Designing a minibinder against a Variovorax phage head closure protein

The site on this phage head closure protein from Variovorax poses a problem of mixed chemistry. Small aliphatic side chains on a helix lie beside larger hydrophobic groups on strands and loops, interspersed with polar groups that lose contact with water when covered. A binder has to cover the greasy surface while leaving those groups a partner. All structures and binding outcomes described here come from computation, not measurement.

Target sequence: MRAGALRRRVTLQSRSTDRDAYGQQSNVWTDYMTEVPADVQSLTGRALEVAQSVYSEVSHLIVVRYSDLLSDPAKVATLRAVYVNGGTTRYFNIGAAINVDEFNREINLYASEGLNRG

Starting binder, a helical protein of 69 residues: DRLRKEVLEFFKRILDEFIAAGELNAERVRLAFAEYAKANGLSPEEVQQLFQEAVFDVVRRLQREDEDQ

Computed backbone of the complex, before any changes:
């Protein structure tokens, strides 16, 4: 992969399950990894249909560099990605994570764009 | 390992055949992969990982092809 392919920045966040002072489940997301270099691609056509076989709500593919903090696919699938572009903040729910080629170079995320689901 | 690579290539070939035939859908893909994995003694976790990996490879190829327009 070319170094310039990761031209965007995303912040990965984990959701708190703590309850607030009123006993309601907190809908708080805390930073897990900030300003992560990423490639963010929308999926259309046949690529979208194929990706839906993994994650039916998928809309985007997000590629980031490997990190030991992302080595557990089950943990990564609980995170969301926050992407700020041109003054607009976009949110992505992560449905699946893949460590490509076992060389620990890239993590590939099947993501759905939307409001904070959870 | 070598079995893992062989299964991955088979999954990608099956995906390509469904795409070429215009018969791609998630249920048919999963059924074809499950039958092959069962025949080769793969665990459910191995099947899921290889399935997701094969799908990702095909998705990246299809995205690259669409960008060439």
């Amino acid at each position: 992969m070319r170094a310039g392919a990761l031209r965007r920045r995303v912040t990965l966040q984990s959701r708190s399950t703590d309850r607030d002072a009123y006993g309601q489940q907190s809908n708080v997301w805390t930073d897990y990894m900030t300003e992560v270099p990423a490639d963010v691609q929308s999926l259309t056509g046949r690529a979208l249909e194929v990706a839906q076989s993994v994650y039916s709500e998928v809309s985007h593919l997000i590629v980031v560099r490997y990190s030991d903090l992302l080595s557990d696919p089950a943990k990564v699938a609980t995170l969301r990605a926050v992407y700020v572009n041109g003054g607009t903040t976009r949110y992505f729910n992560i449905g699946a994570a893949i460590n490509v080629d076992e060389f620990n170079r890239e993590i590939n995320l099947y993501a759905s764009e939307g409001l904070n689901r959870g | 390992d070598r079995l893992r690579k062989e299964v991955l290539e088979f999954f990608k070939r099956i995906l390509d055949e469904f795409i070429a035939a215009g018969e791609l859908n998630a249920e048919r893909v999963r059924l074809a992969f499950a039958e092959y994995a069962k025949a080769n003694g793969l665990s459910p976790e191995e099947v899921q990982q290889l399935f997701q990996e094969a799908v990702f490879d095909v998705v990246r190829r299809l995205q690259r092809e669409d960008e060439d327009q």

Each mutant is compared with the parent sequence, meaning the best design up to that point.

The R60G mutant is expected to bind more strongly than the parent sequence. Arg60, on binder helix 3, lies against target Leu61. With glycine there, the binder shifts and the backbone at this position hydrogen-bonds to target Tyr110, while binder Gln52 and Phe56 reach target Tyr55. Removing the long side chain may let the helix settle differently against the strands. R60G is carried forward.

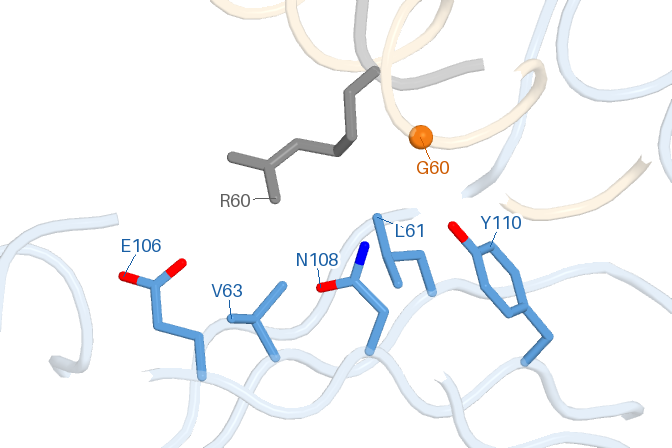
R60G near target Leu61, Asn108 and Tyr110, with the old side chain in gray, the new residue in orange and target residues in blue. Here and below, any dashes link polar atoms that lie close in one sampled model; only those that persist from model to model count as bonds in the text.

It would seem that E53R, D66E and E67L together leave predicted affinity higher. All lie on binder helix 3. Arg53 replaces a repulsion from target Glu102 with a salt bridge, and meets target Ile98 and the Asn99 backbone. Binder Glu66 hydrogen-bonds to the backbone of target Arg46. Binder Leu67 gives up a hydrogen bond to target Gln41 but removes a negative charge near target Asp39. Better charge matching is a plausible shared cause, and all three mutations are kept.

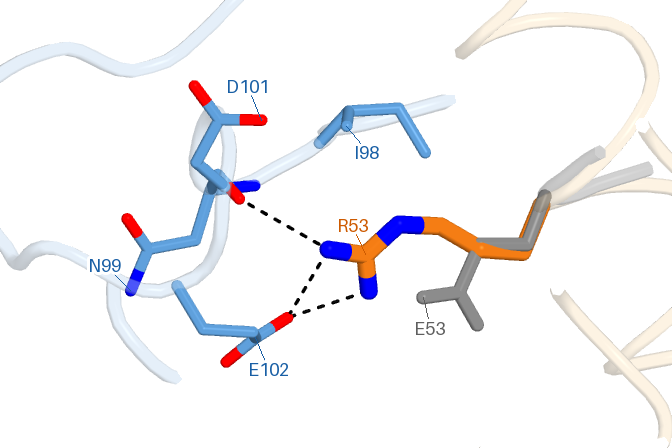
E53R with target Ile98, Asn99, Asp101 and Glu102.

The modelled consequence of A20V, F51W and R53Y is weakened binding. Binder Tyr53 still rests on target Ile98 but loses the links to Glu102 and Asn99. Binder Trp51 covers target Val54 as phenylalanine did, and Val20, on helix 1, loses alanine's glancing contact with target Arg46. The effects cannot be separated, and the parent sequence stands.

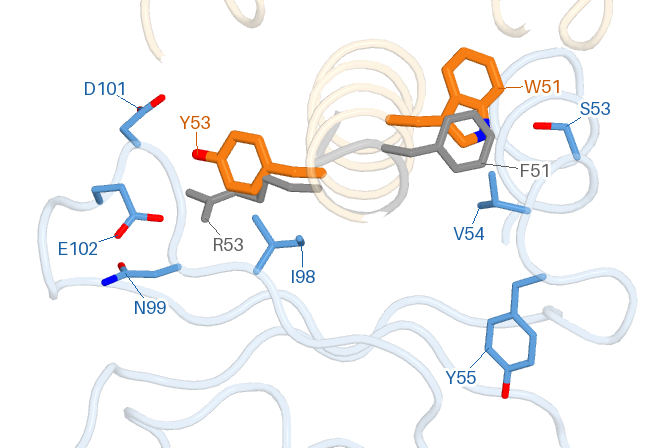
R53Y and F51W with target Val54, Tyr55, Ile98 and Glu102.

With A20V and Q63K on the binder, predicted binding is down against the parent sequence. Binder Gln63 hydrogen-bonds to target Gln41 and the backbone of Ser42 and Thr44. Lysine offers only nonpolar contact with target Leu43, Ala47 and Leu61. An amide, which both donates and accepts hydrogen bonds, probably suits this polar edge better, although binder Val20 again loses touch with the target and may contribute. Neither mutation is kept.

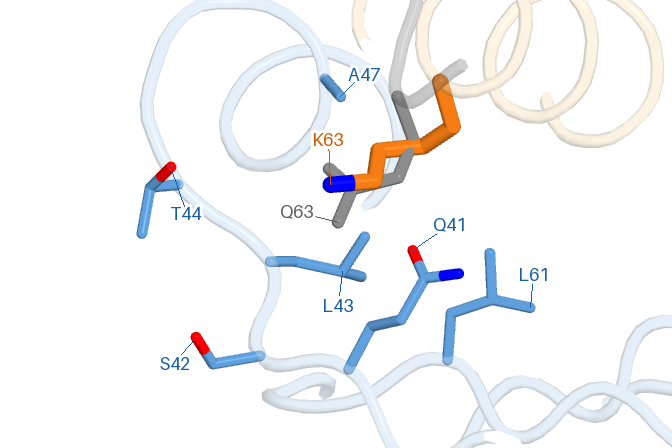
Q63K with target Gln41, Ser42, Leu43 and Thr44.

The mutant carrying I19W, A20T and R53L is predicted to bind more weakly than the parent sequence. Ile19, on binder helix 1, covers target Val50 and hydrogen-bonds through its backbone to target Arg46, whereas tryptophan only leans on Arg46, perhaps for lack of room. Binder Leu53 merely grazes target Ile98, and Thr20 finds no lasting partner. Any of these losses could matter, and the set is dropped.

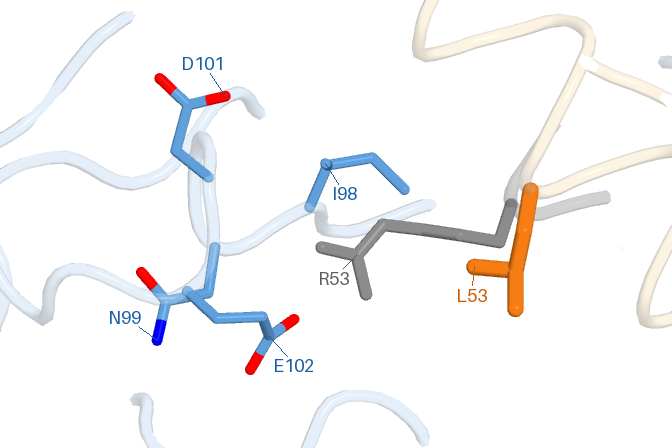
R53L with target Ile98, Asn99, Asp101 and Glu102.

I19T with L24A appears to leave computed affinity lower. Binder Thr19 retains the contacts with target Arg46 and Val50, but brings a hydroxyl to a greasy spot. In the binder's loop, Leu24 lies across target Val50 and Ser53, while alanine scarcely reaches Glu49 and Ser53. Thinner hydrophobic cover over the target helix is a likely cause, and the parent sequence is unchanged.

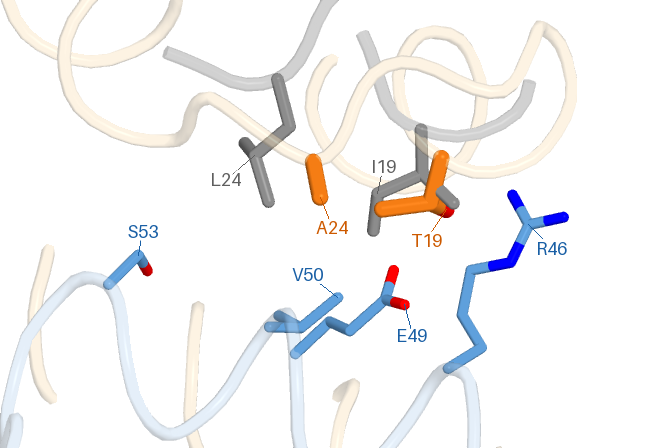
I19T and L24A with target Arg46, Glu49, Val50 and Ser53.

The predicted consequence of R53Y alone is weakened binding. Tyrosine keeps the contact with target Ile98 and the hydrogen bond to the Asn99 backbone, but the salt bridge to target Glu102 becomes a hydrogen bond. Binder Asp57 also comes near the like-charged target Asp101, and binder Val55 leaves target Tyr55. The cost may lie in this wider rearrangement as much as in the lost charge. The binder keeps Arg53.

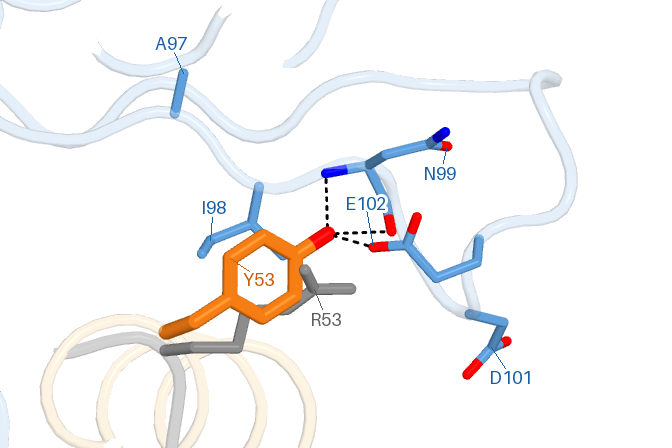
R53Y with target Ala97, Ile98, Asn99, Asp101 and Glu102.

With V29I, Q49E and R53E on the binder, modelled binding is about flat. Binder positions 29 and 49 make no persistent contact before or after, while Glu53 trades the salt bridge for a like charge beside target Glu102. The contacts do not explain why this is tolerated. Either the bridge is dispensable or the other mutations compensate. The parent sequence stays.

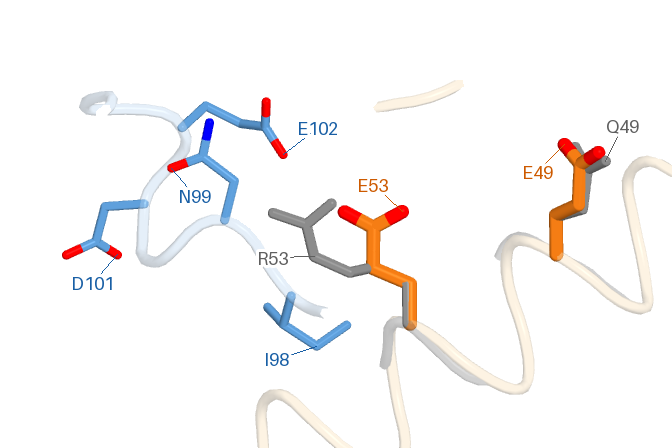
R53E and Q49E with target Ile98, Asn99, Asp101 and Glu102.

The Q52I, Q63H and D68H mutant is expected to bind on par with the parent sequence. Binder Ile52 lies against target Tyr55 as glutamine did. Binder His63 loses the hydrogen bonds to the target backbone but keeps the one to Gln41 and meets Leu43 and Leu61, which may be a fair exchange. Binder His68 loses only a faint contact with target Arg2. This set is not adopted.

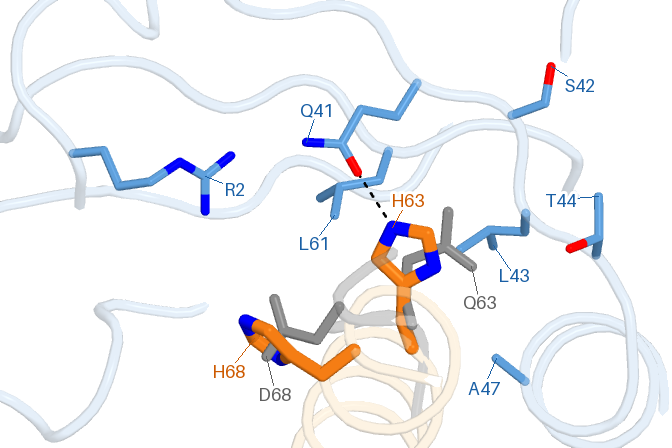
Q63H and D68H with target Arg2, Gln41, Leu43 and Leu61.

It would seem that F56L and L67R leave predicted affinity about where it was. Binder Phe56 spans target Tyr55, Val58, Ala96, Ile98 and Tyr110, and the smaller leucine no longer reaches Val58 or Ala96. Binder Arg67 adds a salt bridge to target Asp39 and rests against Gln41. A loss and a gain may cancel, or both may be minor. Neither mutation is retained.

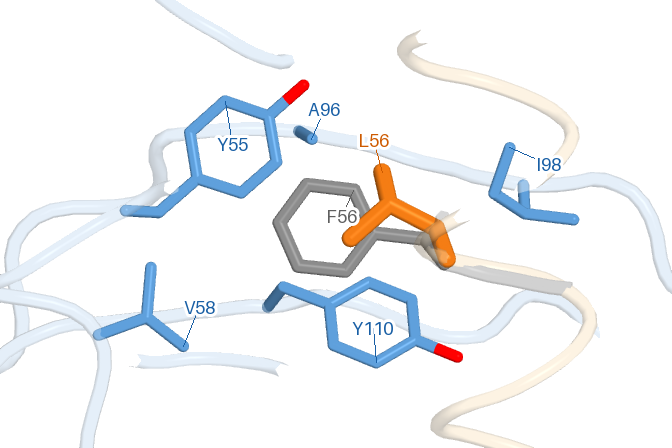
F56L with target Tyr55, Val58, Ala96, Ile98 and Tyr110.

The computed consequence of D16E, A26G and V29I is strengthened binding. On binder helix 2, Ala26 touches target Val54, whereas Gly26 forms a hydrogen bond from its own backbone to that of target Ser53. Losing the methyl group plausibly lets the main chains approach. Binder Ile29 now brushes target Ser53 and Val54, and binder Leu15 reaches target Val50, while position 16 stays off the interface. No single mutation can be credited, and all three enter the parent sequence.

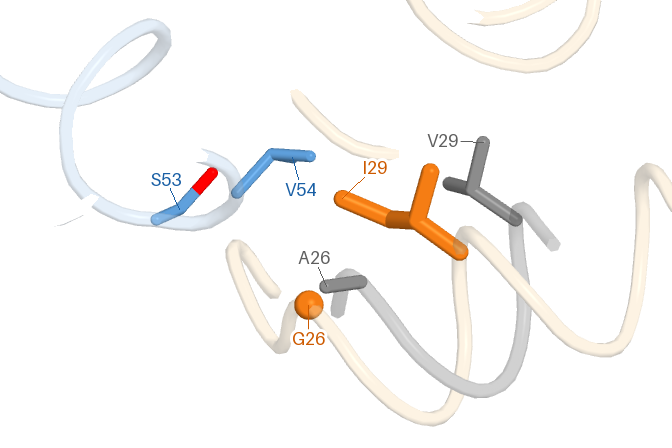
A26G and V29I with target Ser53 and Val54.

With N25D, Q52M and Q63H on the binder, predicted binding is down. Binder Gln52 sits against target Tyr55 and Ala96, but methionine only skims Gly95 and Ala96. Binder His63 holds target Gln41 without the bonds to the neighbouring backbone. Loop position 25 has no stable contact either way, though the adjacent Gly26 loses its bond to target Ser53. The mutant is set aside.

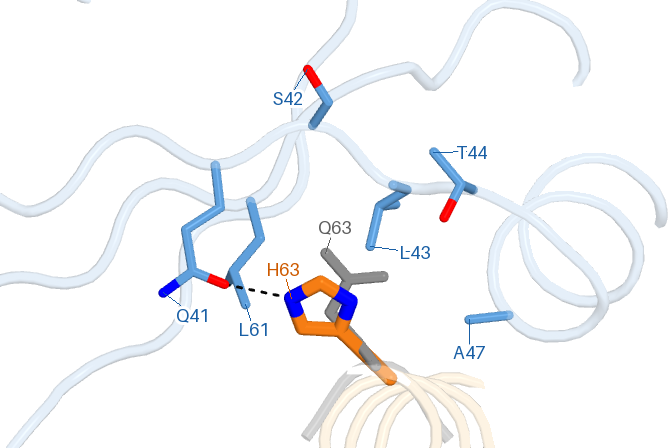
Q63H with target Gln41, Ser42, Leu43 and Thr44.

The K38R, Q52M and Q63H mutant is expected to show weaker binding than the parent sequence. Binder Met52 touches target Tyr55 but not Ala96, and binder Phe51 and Val55 both come away from Tyr55. Binder His63 again bonds to target Gln41, and position 38 on helix 2 stays out of contact. Looser packing around the tyrosine may be responsible, and nothing is carried forward.

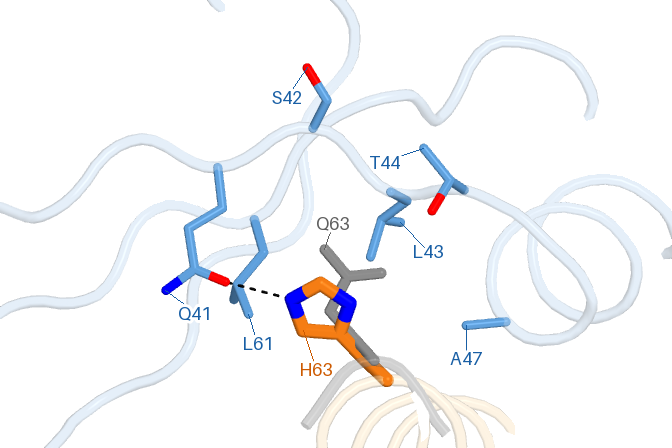
Q63H with target Gln41, Leu43, Ala47 and Leu61.

Q52M by itself appears to leave modelled affinity much lower. Methionine makes no lasting contact where glutamine met target Tyr55 and Ala96. The losses spread, as binder Leu15 leaves target Val50, and binder Gly26 and Arg30 lose their hydrogen bonds to the backbone of target Ser53 and Val54. Glutamine seems to help seat this parent sequence, and it stays. Since isoleucine was tolerated in an earlier combination, lost polarity may not be the whole explanation.

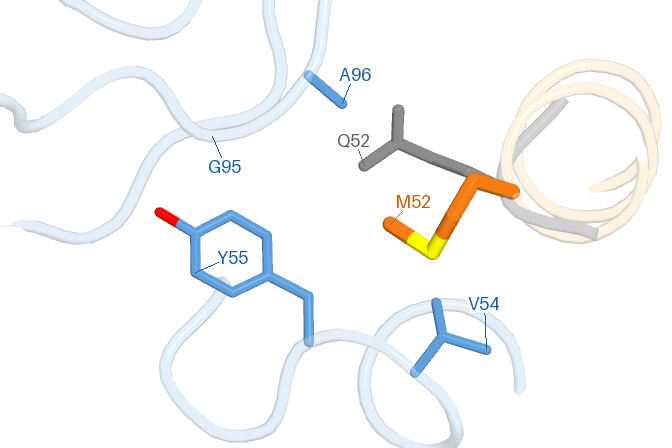
Q52M with target Val54, Tyr55, Gly95 and Ala96.

The predicted consequence of K38R with Q63H is roughly preserved binding. Binder Arg38 stays clear of the target, and His63 exchanges the bonds to the backbone of target Ser42 and Thr44 for contact with Leu61, still holding Gln41. Binder Glu66 gains a bond to the backbone of target Ala47, while binder Phe56 and Gly60 lose their backbone bonds to target Tyr110. These changes apparently balance, and the parent sequence remains.

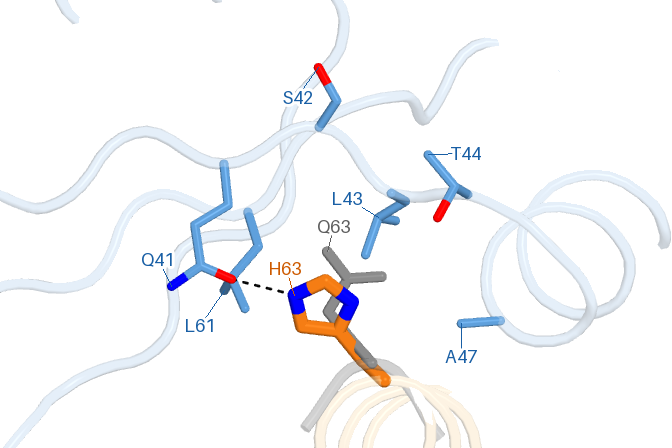
Q63H with target Gln41, Ser42, Thr44 and Leu61.

With Q52M and Q63H on the binder, computed binding is far down. Binder Met52 lies on target Val54 instead of Tyr55 and Ala96, and binder Gly26 and Arg30 again lose their bonds to the target helix. Binder His63 contacts target Gln41, Leu43 and Leu61. The large loss with Q52M alone points to methionine as the main cause, and the pair is dropped.

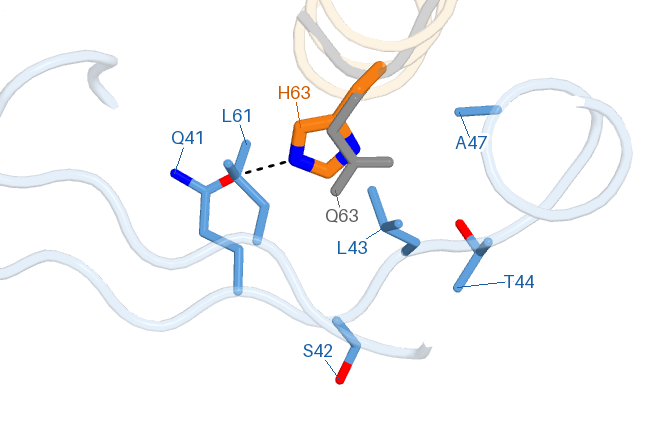
Q63H with target Gln41, Leu43, Thr44 and Leu61.

The L15I mutant is predicted to bind more weakly than the parent sequence. Leu15, on binder helix 1, reaches target Val50, but isoleucine makes no stable contact, and binder Phe51 also leaves target Tyr55. The two side chains are isomers, so shape is the likely issue, with isoleucine branching closer to the backbone. Leucine is retained.

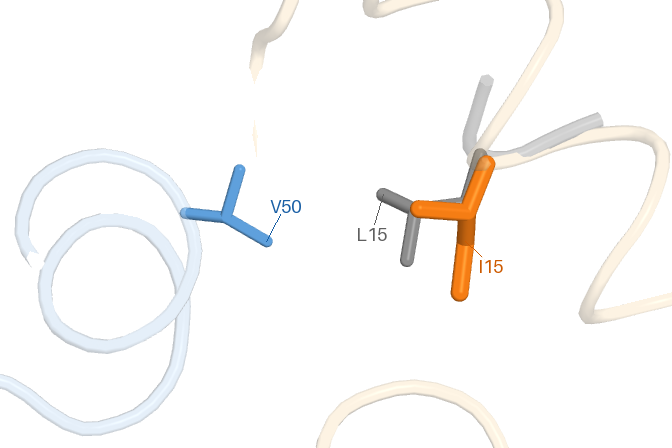
L15I with target Val50.

It would seem that F51Q and Q63H together leave predicted affinity higher. Binder Gln51 keeps phenylalanine's contact with target Val54 and replaces nonpolar contact with target Tyr55 by a hydrogen bond. The backbone of binder Gln52 also bonds to that tyrosine. Binder His63 again gives up the bonds to the target backbone, holds Gln41 and lies on Leu43 and Leu61. Because Q63H was about neutral alongside K38R, the new polar pairing is the likelier source of the gain, though F51Q is untested alone. Both mutations are kept.

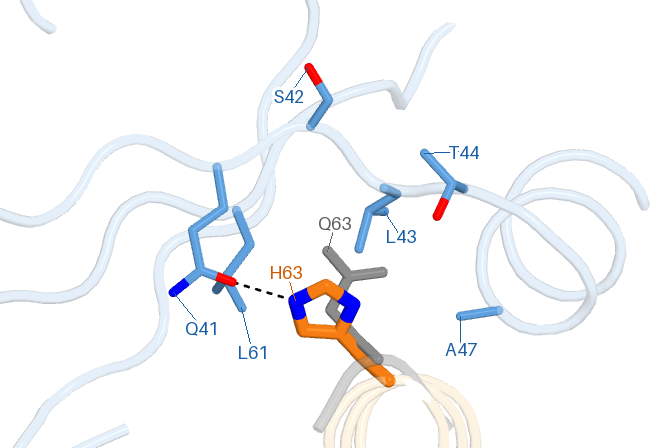
Q63H with target Gln41, Ser42, Leu43 and Leu61.

This mutant is the best design overall, carrying D16E, A26G, V29I, F51Q, E53R, R60G, Q63H, D66E and E67L. It is predicted to bind far better than the starting binder, and its interface is modelled with confidence.

Final sequence: DRLRKEVLEFFKRILEEFIAAGELNGERIRLAFAEYAKANGLSPEEVQQLQQRAVFDVVGRLHREELDQ

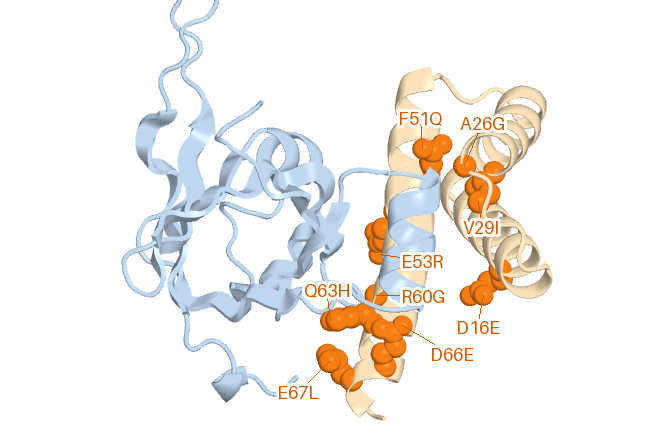
The final complex, with the target in pale blue, the binder in pale orange and side chains that differ from the start as orange spheres.

The predictions favor a binder that covers the target helix, especially Val50 and Val54, with well-fitted aliphatic side chains. Binder Leu15, Ile19, Leu24, Ile29, Val55, Val59 and Leu62 supply that cover, while Phe56 spans the hydrophobic patch around target Ile98 and Tyr110. Glycine is favored at binder position 60 and, with less direct evidence, at 26, where the two backbones meet.

Around this core, the predictions favor glutamines at binder positions 51 and 52 beside target Tyr55, histidine or glutamine at 63 to bond with target Gln41, and glutamate at 66 by the backbone of target Arg46 and Ala47. Arginine at binder position 53 suits target Glu102, although the salt bridge does not appear essential. The clearest thing to avoid in the binder is methionine at 52, followed by isoleucine at 15 and tyrosine at 53. Lysine at 63, tryptophan at 51, leucine at 53 and the replacements tried at 19, 20 and 24 are also disfavored, but only on the evidence of combined mutations.